# Fitting a minibinder to a HigA antidote protein, side chain by side chain

The starting design is a 91-residue helical minibinder that lays its second and third helices against an addiction module antidote protein of the HigA family, from Paracoccaceae.

Target sequence: MLQTLNSPTITEALDPVHPGEVLAEEFLAPKGLSAAALARHIGVPANRVSEIVAGRRAITGDTALRLAAAFGTSAEFWMGLQMRWELAVAARRGVGEVGPL

Starting binder: MEELIEKLEEYVEKNPDAPETIRSDIKLFFKMLDRHSESKSSKKFKRFLETVFEVIMRSLKEYAEKNGNPEGLEFIDEIRKAFLEFLKESQ

Predicted complex (target, then binder):
Amino acid sequence: MLQTLNSPTITEALDPVHPGEVLAEEFLAPKGLSAAALARHIGVPANRVSEIVAGRRAITGDTALRLAAAFGTSAEFWMGLQMRWELAVAARRGVGEVGPL
Amino acid sequence: MEELIEKLEEYVEKNPDAPETIRSDIKLFFKMLDRHSESKSSKKFKRFLETVFEVIMRSLKEYAEKNGNPEGLEFIDEIRKAFLEFLKESQ
Repeated sequence: MLQTLNSPTITEALDPVHPGEVLAEEFLAPKGLSAAALARHIGVPANRVSEIVAGRRAITGDTALRLAAAFGTSAEFWMGLQMRWELAVAARRGVGEVGPL
Repeated sequence: MEELIEKLEEYVEKNPDAPETIRSDIKLFFKMLDRHSESKSSKKFKRFLETVFEVIMRSLKEYAEKNGNPEGLEFIDEIRKAFLEFLKESQ
């Protein structure tokens, strides 16, 4: 399969990375910070962060802004991770035949 | 790795007017590279790096396109080639 389309690559479609894994491994773990402690810091319910880390909950714009402030990233960084994951998952399922208008 | 870091540093030097968000995200990527360079290469490590790299490259591309900067687009392709070489060396 060619890797030239608007879809994620074949590797990404088969093994996508949820933004919660990035949050847990690249942000929380290096700081020794729990999901609960992060939730308290950014002012959200504890289960929001824990569910994101577990891969069960999407990062919304609100959460992306809070994470950006806490970690010194862009909000677009978090939304970009979420976008790529959602596109990869959708591509794996397929959307049937949809032609251009 | 050294070529990838050099290219990203060169991008930052050549684009002083780039949004701070782009520079901040590149700095984060450097921290990820540095932290993982001491680890064994793994399939998960490569997936993480590739995913984050593509998010950052999208931002660079959008910035270059917004400013009509064809040299910027060509340099982004050079960064991408360096990243692919880095991934090969990490196997």

Binder helix 2 runs from the target's Ser74 loop past Phe77 to Glu26. Helix 3 crosses an acidic stretch around the target's Glu21 and Glu25, passes Val17, and reaches the helix bearing Phe77 and Arg84.

All structures and effects on binding here are computed, and none has been tested experimentally. Each design makes one or more replacements in the incumbent, the best binder so far, and is compared with it.

## 1. What does K44R/R47M/V55M do along helix 3?

Binder Lys44 forms salt bridges with the target's Glu21 and Glu25, Arg47 pairs with target Asp15, and Val55 rests against target Phe77, Gly80 and Leu81.

The modelled interface deteriorates, so the starting design stays. Arg44 keeps the bridge to Glu21 but leaves Glu25, Met47 touches only target Leu14, and Met55 extends to target Arg84. Lost charge pairing may be the cost, though the replacements cannot be judged separately.

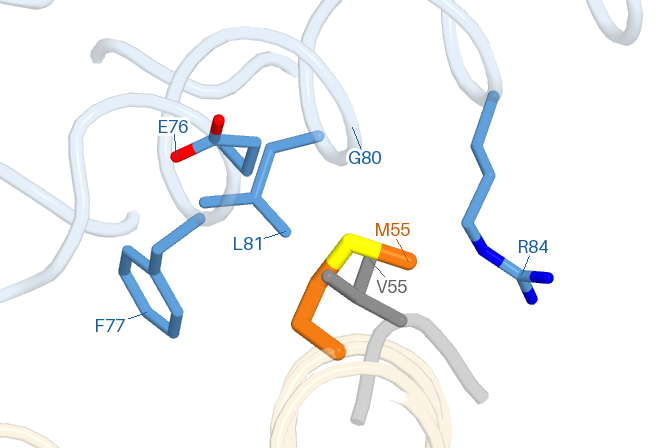
V55M beside target Phe77, Gly80, Leu81 and Arg84, with the old side chain gray, the new one orange and target residues blue. In every panel, a dashed line is a polar contact in that particular model; a bond that most other predictions lack is treated as absent in the text.

## 2. How does R47F/E50Q/E54I fare with fewer charges?

On helix 3, Arg47 bonds to the target's Asp15, Glu50 sits near the like charge of target Glu12, and Glu54 leans on target Arg84.

This design also loses ground in the model and is dropped. Phe47 spreads over target residues 14 to 17, Gln50 hydrogen-bonds to Arg84, and Ile54 reaches the target's N-terminus. However, the binder shifts and its Lys44 loses the bridge to target Glu25, so the new contacts may come at the expense of the original fit.

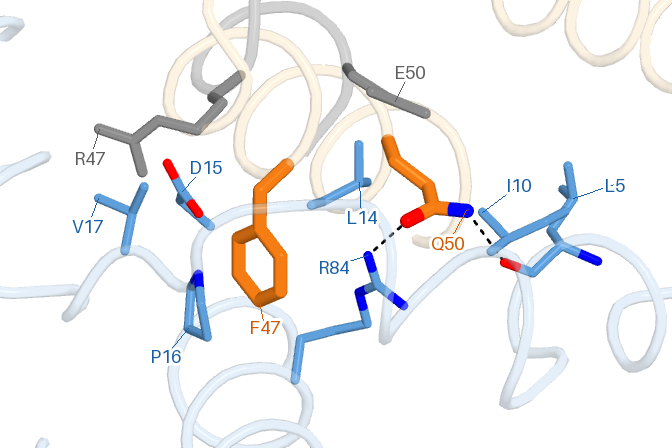
R47F and E50Q near target Leu5, Leu14, Asp15, Val17 and Arg84.

## 3. Does M32F suit helix 2?

Binder Met32 lies against the target's Glu26.

With phenylalanine there, the modelled interface deteriorates and the incumbent holds. The ring keeps Glu26 and adds target Phe27, so the contacts do not explain the result. Flexible methionine may simply fit this spot more easily.

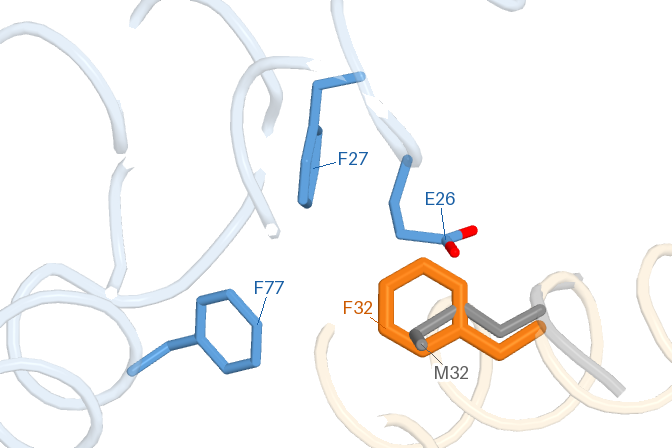
M32F with target Glu26, Phe27 and Phe77.

## 4. What happens with T51I?

Thr51, a small polar residue midway along binder helix 3, touches the target's Val17.

The modelled interface gets worse, and threonine stays. Ile51 reaches target Leu81 as well as Val17, but the binder shifts and its His36 loses a hydrogen bond to target Glu26. That rearrangement may outweigh the added nonpolar contact.

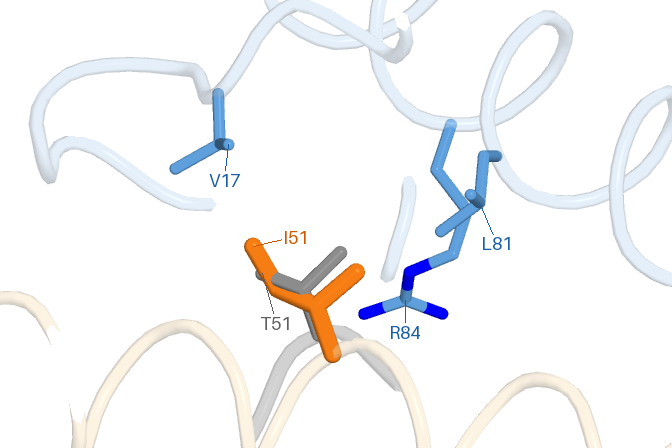
T51I among target Val17, Leu81 and Arg84.

## 5. Does P70T matter from helix 4?

Binder Pro70 makes no lasting contact with the target.

The modelled interface is essentially unchanged, and the replacement is not kept. Thr70 is equally out of contact, which probably explains the indifference.

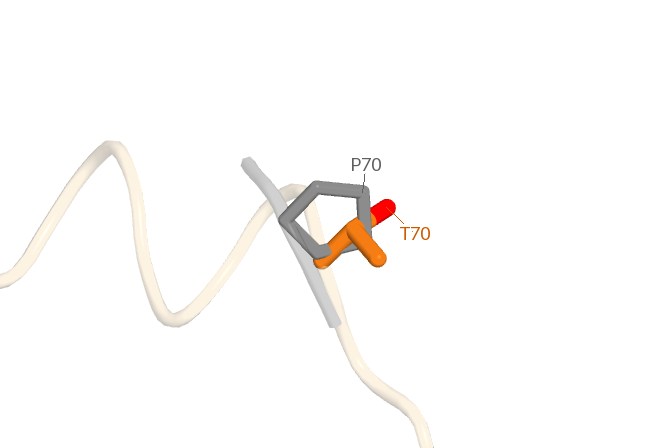
P70T, with no target residue near enough to draw.

## 6. What comes of E6R/L28F/F48H, spread over three helices?

Binder Glu6, on helix 1, is off the interface. Leu28 on helix 2 meets the target's Phe27 and Phe77, while Phe48 on helix 3 lies among target Val17, Glu21, Glu25 and Glu26.

The modelled interface improves greatly, making this the new incumbent. Arg6 stays clear of the target, and Phe28 keeps leucine's aromatic partners. His48 preserves the old ring's packing and adds hydrogen bonds to Glu21 and Glu26, although binder His36 lets go of Glu26. A polar ring plausibly suits these carboxylates better than phenylalanine, but no design isolates that change.

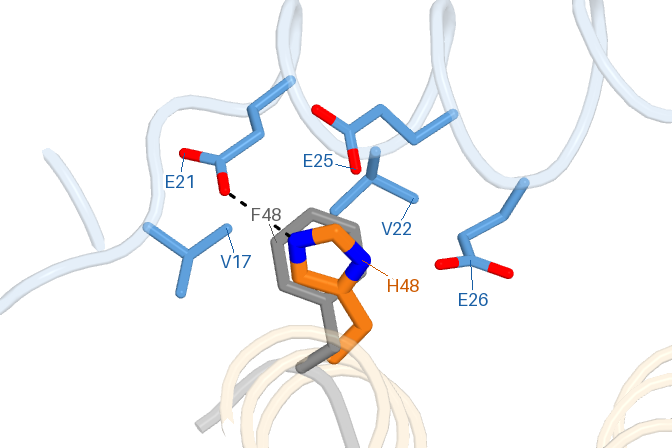
F48H surrounded by target Val17, Glu21, Val22, Glu25 and Glu26.

## 7. Where does S59I lead?

Ser59, toward the end of binder helix 3, has no steady partner on the target.

Here the modelled interface improves, and Ile59 joins the incumbent. It packs against the target's Glu76, probably extending the buried surface where serine was too short to reach.

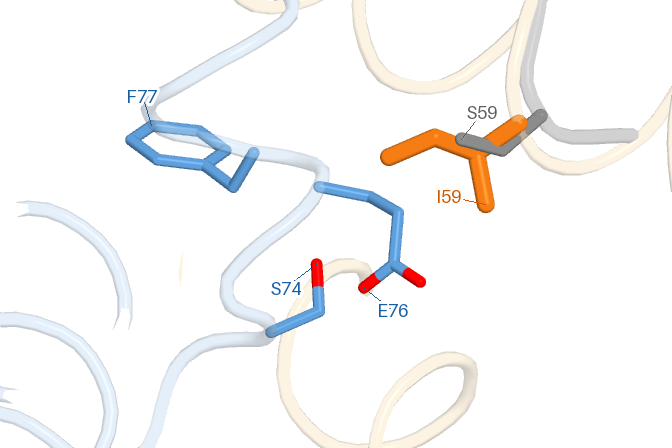
S59I next to target Ser74, Glu76 and Phe77.

## 8. How do the shorter side chains of R47Q/E54D behave?

Binder Arg47 hydrogen-bonds to the backbone of the target's Asp15 and touches target Val17. Glu54, further along helix 3, rests on target Arg84.

The modelled interface holds level, so the incumbent remains. Gln47 only grazes the loop, while Asp54 forms a salt bridge with Arg84 and binder Lys44 gains one with target Glu21. The gains and losses may cancel.

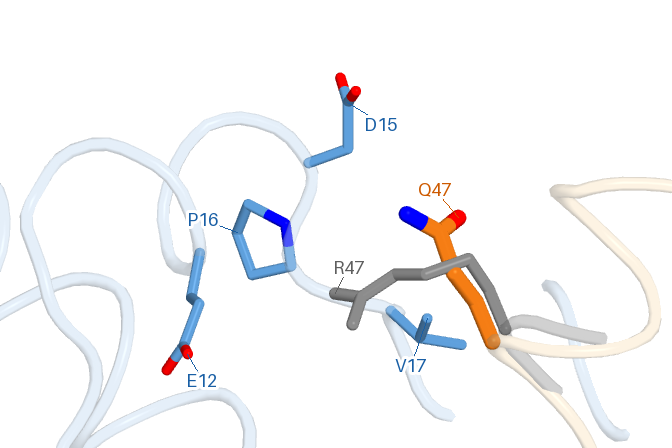
R47Q facing target Glu12, Asp15, Pro16 and Val17.

## 9. What is the effect of D25W/R47E?

Asp25 on binder helix 2 hydrogen-bonds to both the backbone and side chain of the target's Ser74. Arg47 on helix 3 bonds to the backbone of target Asp15.

The modelled interface deteriorates sharply, and both replacements are discarded. Trp25 retains a hydrogen bond to Ser74 but loses the one to its backbone, and Glu47 brings a negative charge close to Asp15. A looser hold on Ser74 and charge repulsion are both plausible causes.

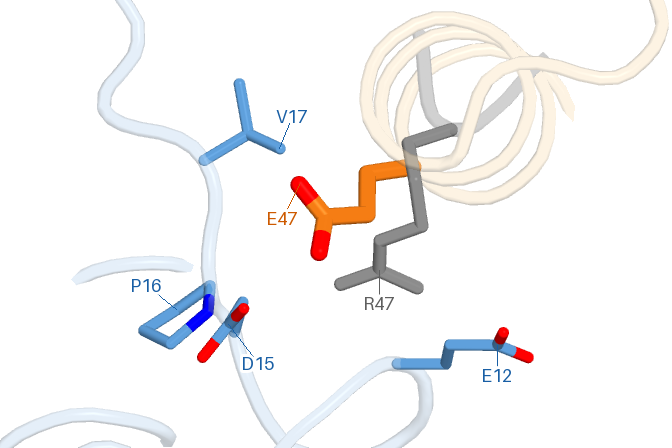
R47E near target Glu12, Asp15, Pro16 and Val17.

## 10. What do the aromatic rings of R35F/R47Y/V52F change?

Arg35 on binder helix 2 forms a salt bridge with the target's Glu26. On helix 3, Arg47 holds the target's Asp15 loop and Val52 touches target Phe77.

The result is a much poorer modelled interface, which leaves the incumbent in place. Phe35 finds no steady partner, and Tyr47 touches only target Leu14. Phe52 reaches target Phe27 and Phe77, but binder Asp25 and Phe28 lose Phe77. Lost polar bonds and crowding could both contribute.

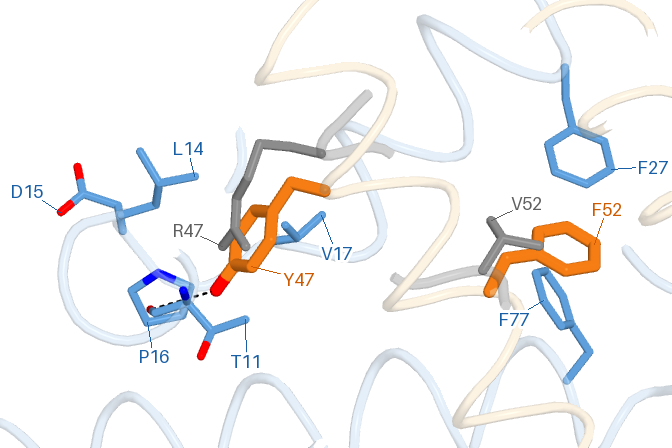
R47Y and V52F with target Leu14, Asp15, Val17, Phe27 and Phe77.

## 11. Does L84A register at the interface?

Leu84 belongs to binder helix 4 and has no regular contact with the target.

Little changes in the modelled interface, and leucine is retained. Ala84 makes no contact either, so the model appears to tolerate a smaller side chain here.

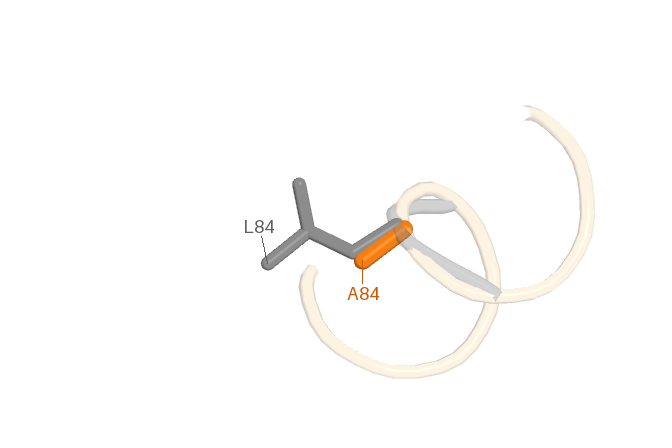
L84A, with no target residue within drawing range.

## 12. What difference does R58Q make?

Arg58 on binder helix 3 lies against the target's Met83.

The modelled interface stays about the same, as does the incumbent. Gln58 no longer holds on to Met83, suggesting that this contact contributes little.

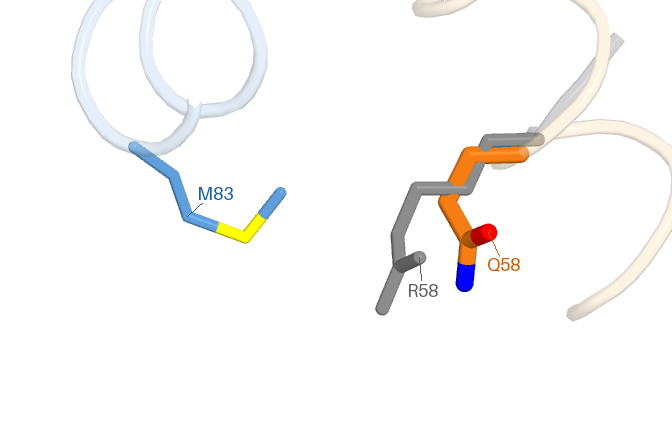
R58Q alongside target Met83.

## 13. How does F45M/E54K play out?

These helix 3 residues touch different target helices: Phe45 meets Glu26, and Glu54 meets Arg84.

The modelled interface neither improves nor deteriorates, and neither replacement is kept. Met45 loses Glu26, and Lys54 puts a like charge beside Arg84. Meanwhile binder Arg47 gains a salt bridge with target Glu21, and binder Arg35 bonds to the Glu26 backbone, which may compensate.

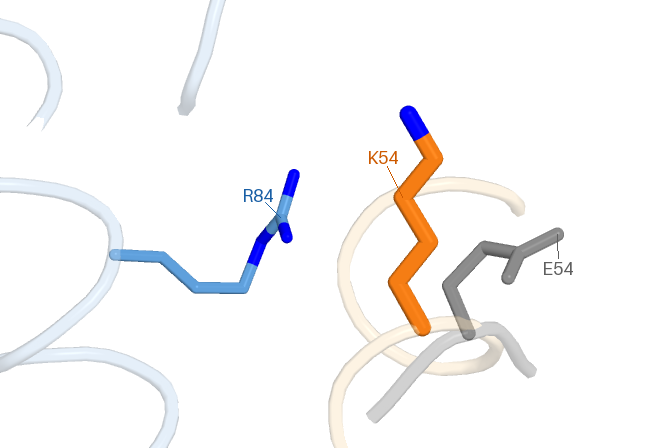
E54K beside target Arg84.

## 14. What follows from S24G/T51E?

Ser24 on binder helix 2 just brushes the target's Gly72. In the incumbent, Thr51 on helix 3 only skims target Glu12, Val17, Leu81 and Arg84.

The modelled interface improves, and this design becomes the incumbent. Gly24 remains marginal, while Glu51 packs against Val17 and forms a salt bridge with Arg84. Binder Thr21 also gains contact with target Thr73. Glutamate offers a charge pairing that the earlier isoleucine could not, a likely benefit, though Gly24 may share the credit.

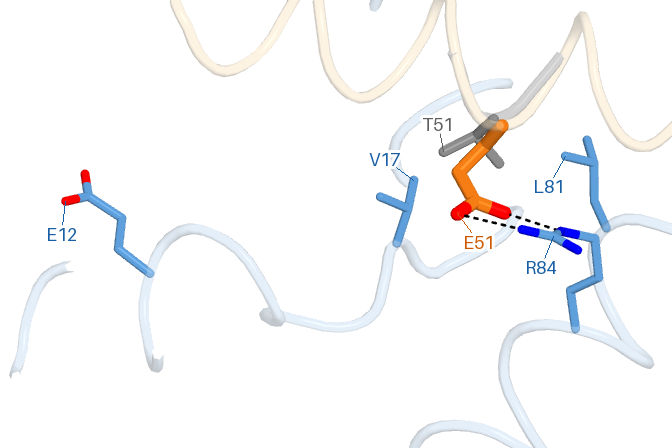
T51E among target Glu12, Val17, Leu81 and Arg84.

## 15. Can I22F influence the interface?

Ile22 sits on binder helix 2 without any steady target contact.

The modelled interface deteriorates, so isoleucine stays. Phe22 does not engage the target either, yet binder Ile56 and Ile59 both lose their contact with target Phe77. The larger ring may disturb how the binder's own helices pack together.

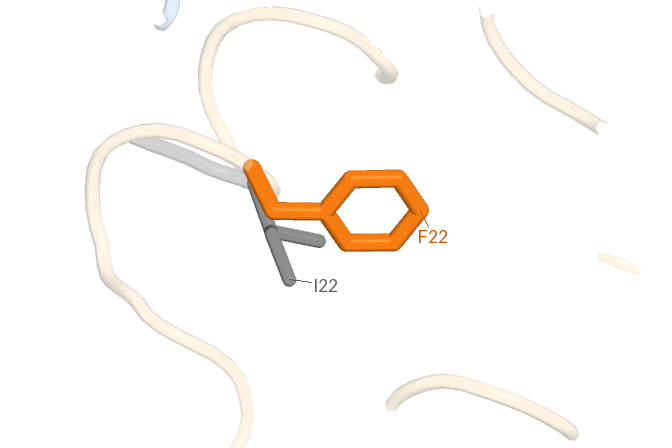
I22F, with no target residue close enough to show.

## 16. Does F28I/K43D alter the fit?

Phe28 on binder helix 2 now touches the target's Glu26, Phe27 and Phe77. Lys43 on helix 3 has no steady partner.

The modelled interface comes out much as before, and the incumbent stands. Ile28 keeps Phe27 but trades the others for target Thr73, while Asp43 remains out of contact. Binder Arg35 gains contacts with the Glu26 backbone and target Pro30. Position 28 apparently need not be aromatic.

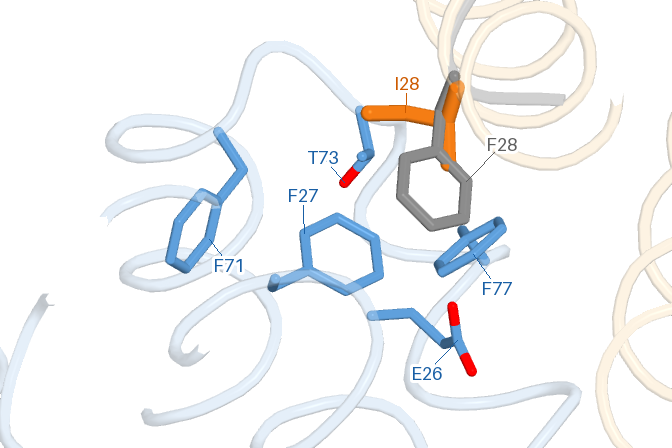
F28I with target Glu26, Phe27, Phe71, Thr73 and Phe77.

## 17. What does V52F/I59W do around the target's Phe77?

Val52 and Ile59 on binder helix 3 both touch target Phe77, and Ile59 also meets target Glu76.

The modelled interface deteriorates steeply, and the design is set aside. Phe52 adds target Phe27, but Trp59 keeps only Glu76. Binder Asp25 and Phe28 lose Phe77, just as in design 10. That repetition suggests Phe52 crowds its neighbors, although it is never tried alone.

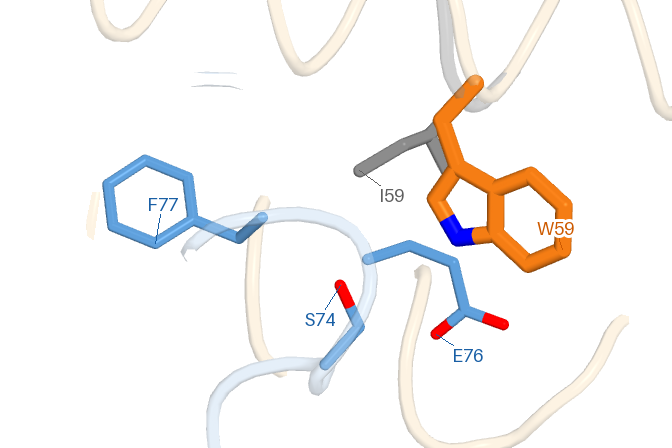
I59W near target Ser74, Glu76 and Phe77.

## What does this target want from a binder?

The best design is number 14, which carries E6R/S24G/L28F/F48H/T51E/S59I. Its modelled interface is confidently predicted and far better than that of the starting design.

Final binder: MEELIRKLEEYVEKNPDAPETIRGDIKFFFKMLDRHSESKSSKKFKRHLEEVFEVIMRILKEYAEKNGNPEGLEFIDEIRKAFLEFLKESQ

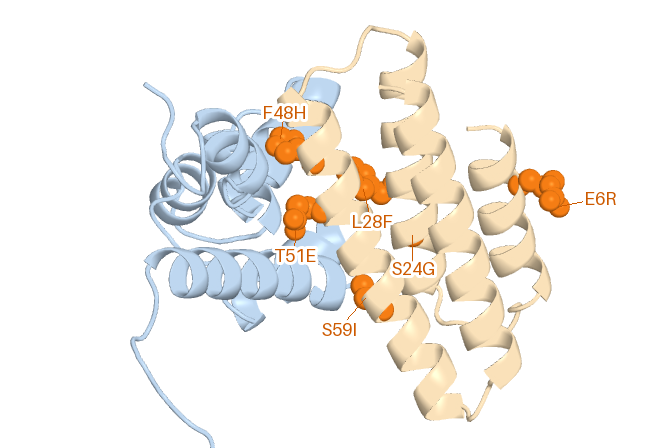
The final complex, with the target pale blue, the binder pale orange and side chains that differ from the start as orange spheres.

The predictions favor a snug nonpolar rim around the target's Phe77, supplied by binder Phe28, Val52, Val55, Ile56 and Ile59. Isoleucine at 59 is the only gain traced to a single replacement. Beside this rim, binder Asp25 hydrogen-bonds to the target's Ser74 loop.

The target's charged surface appears to want polar partners. Binder His48 bonds to target Glu21 and Glu26, flanked by Lys44 pairing with Glu25 and Arg35 with Glu26. At binder position 51, the favored design has a glutamate that reaches both Val17 and Arg84 on the target. Binder positions 54 and 58 look more forgiving.

The predictions argue against adding bulk merely to gain contact. Phenylalanine at binder position 22 or 32 and isoleucine at 51 each do worse alone. Phenylalanine at 52, tryptophan at 25 or 59, and acidic or bulky hydrophobic residues at 47 appear only in poorer combinations, so they are suspects best avoided until tested singly.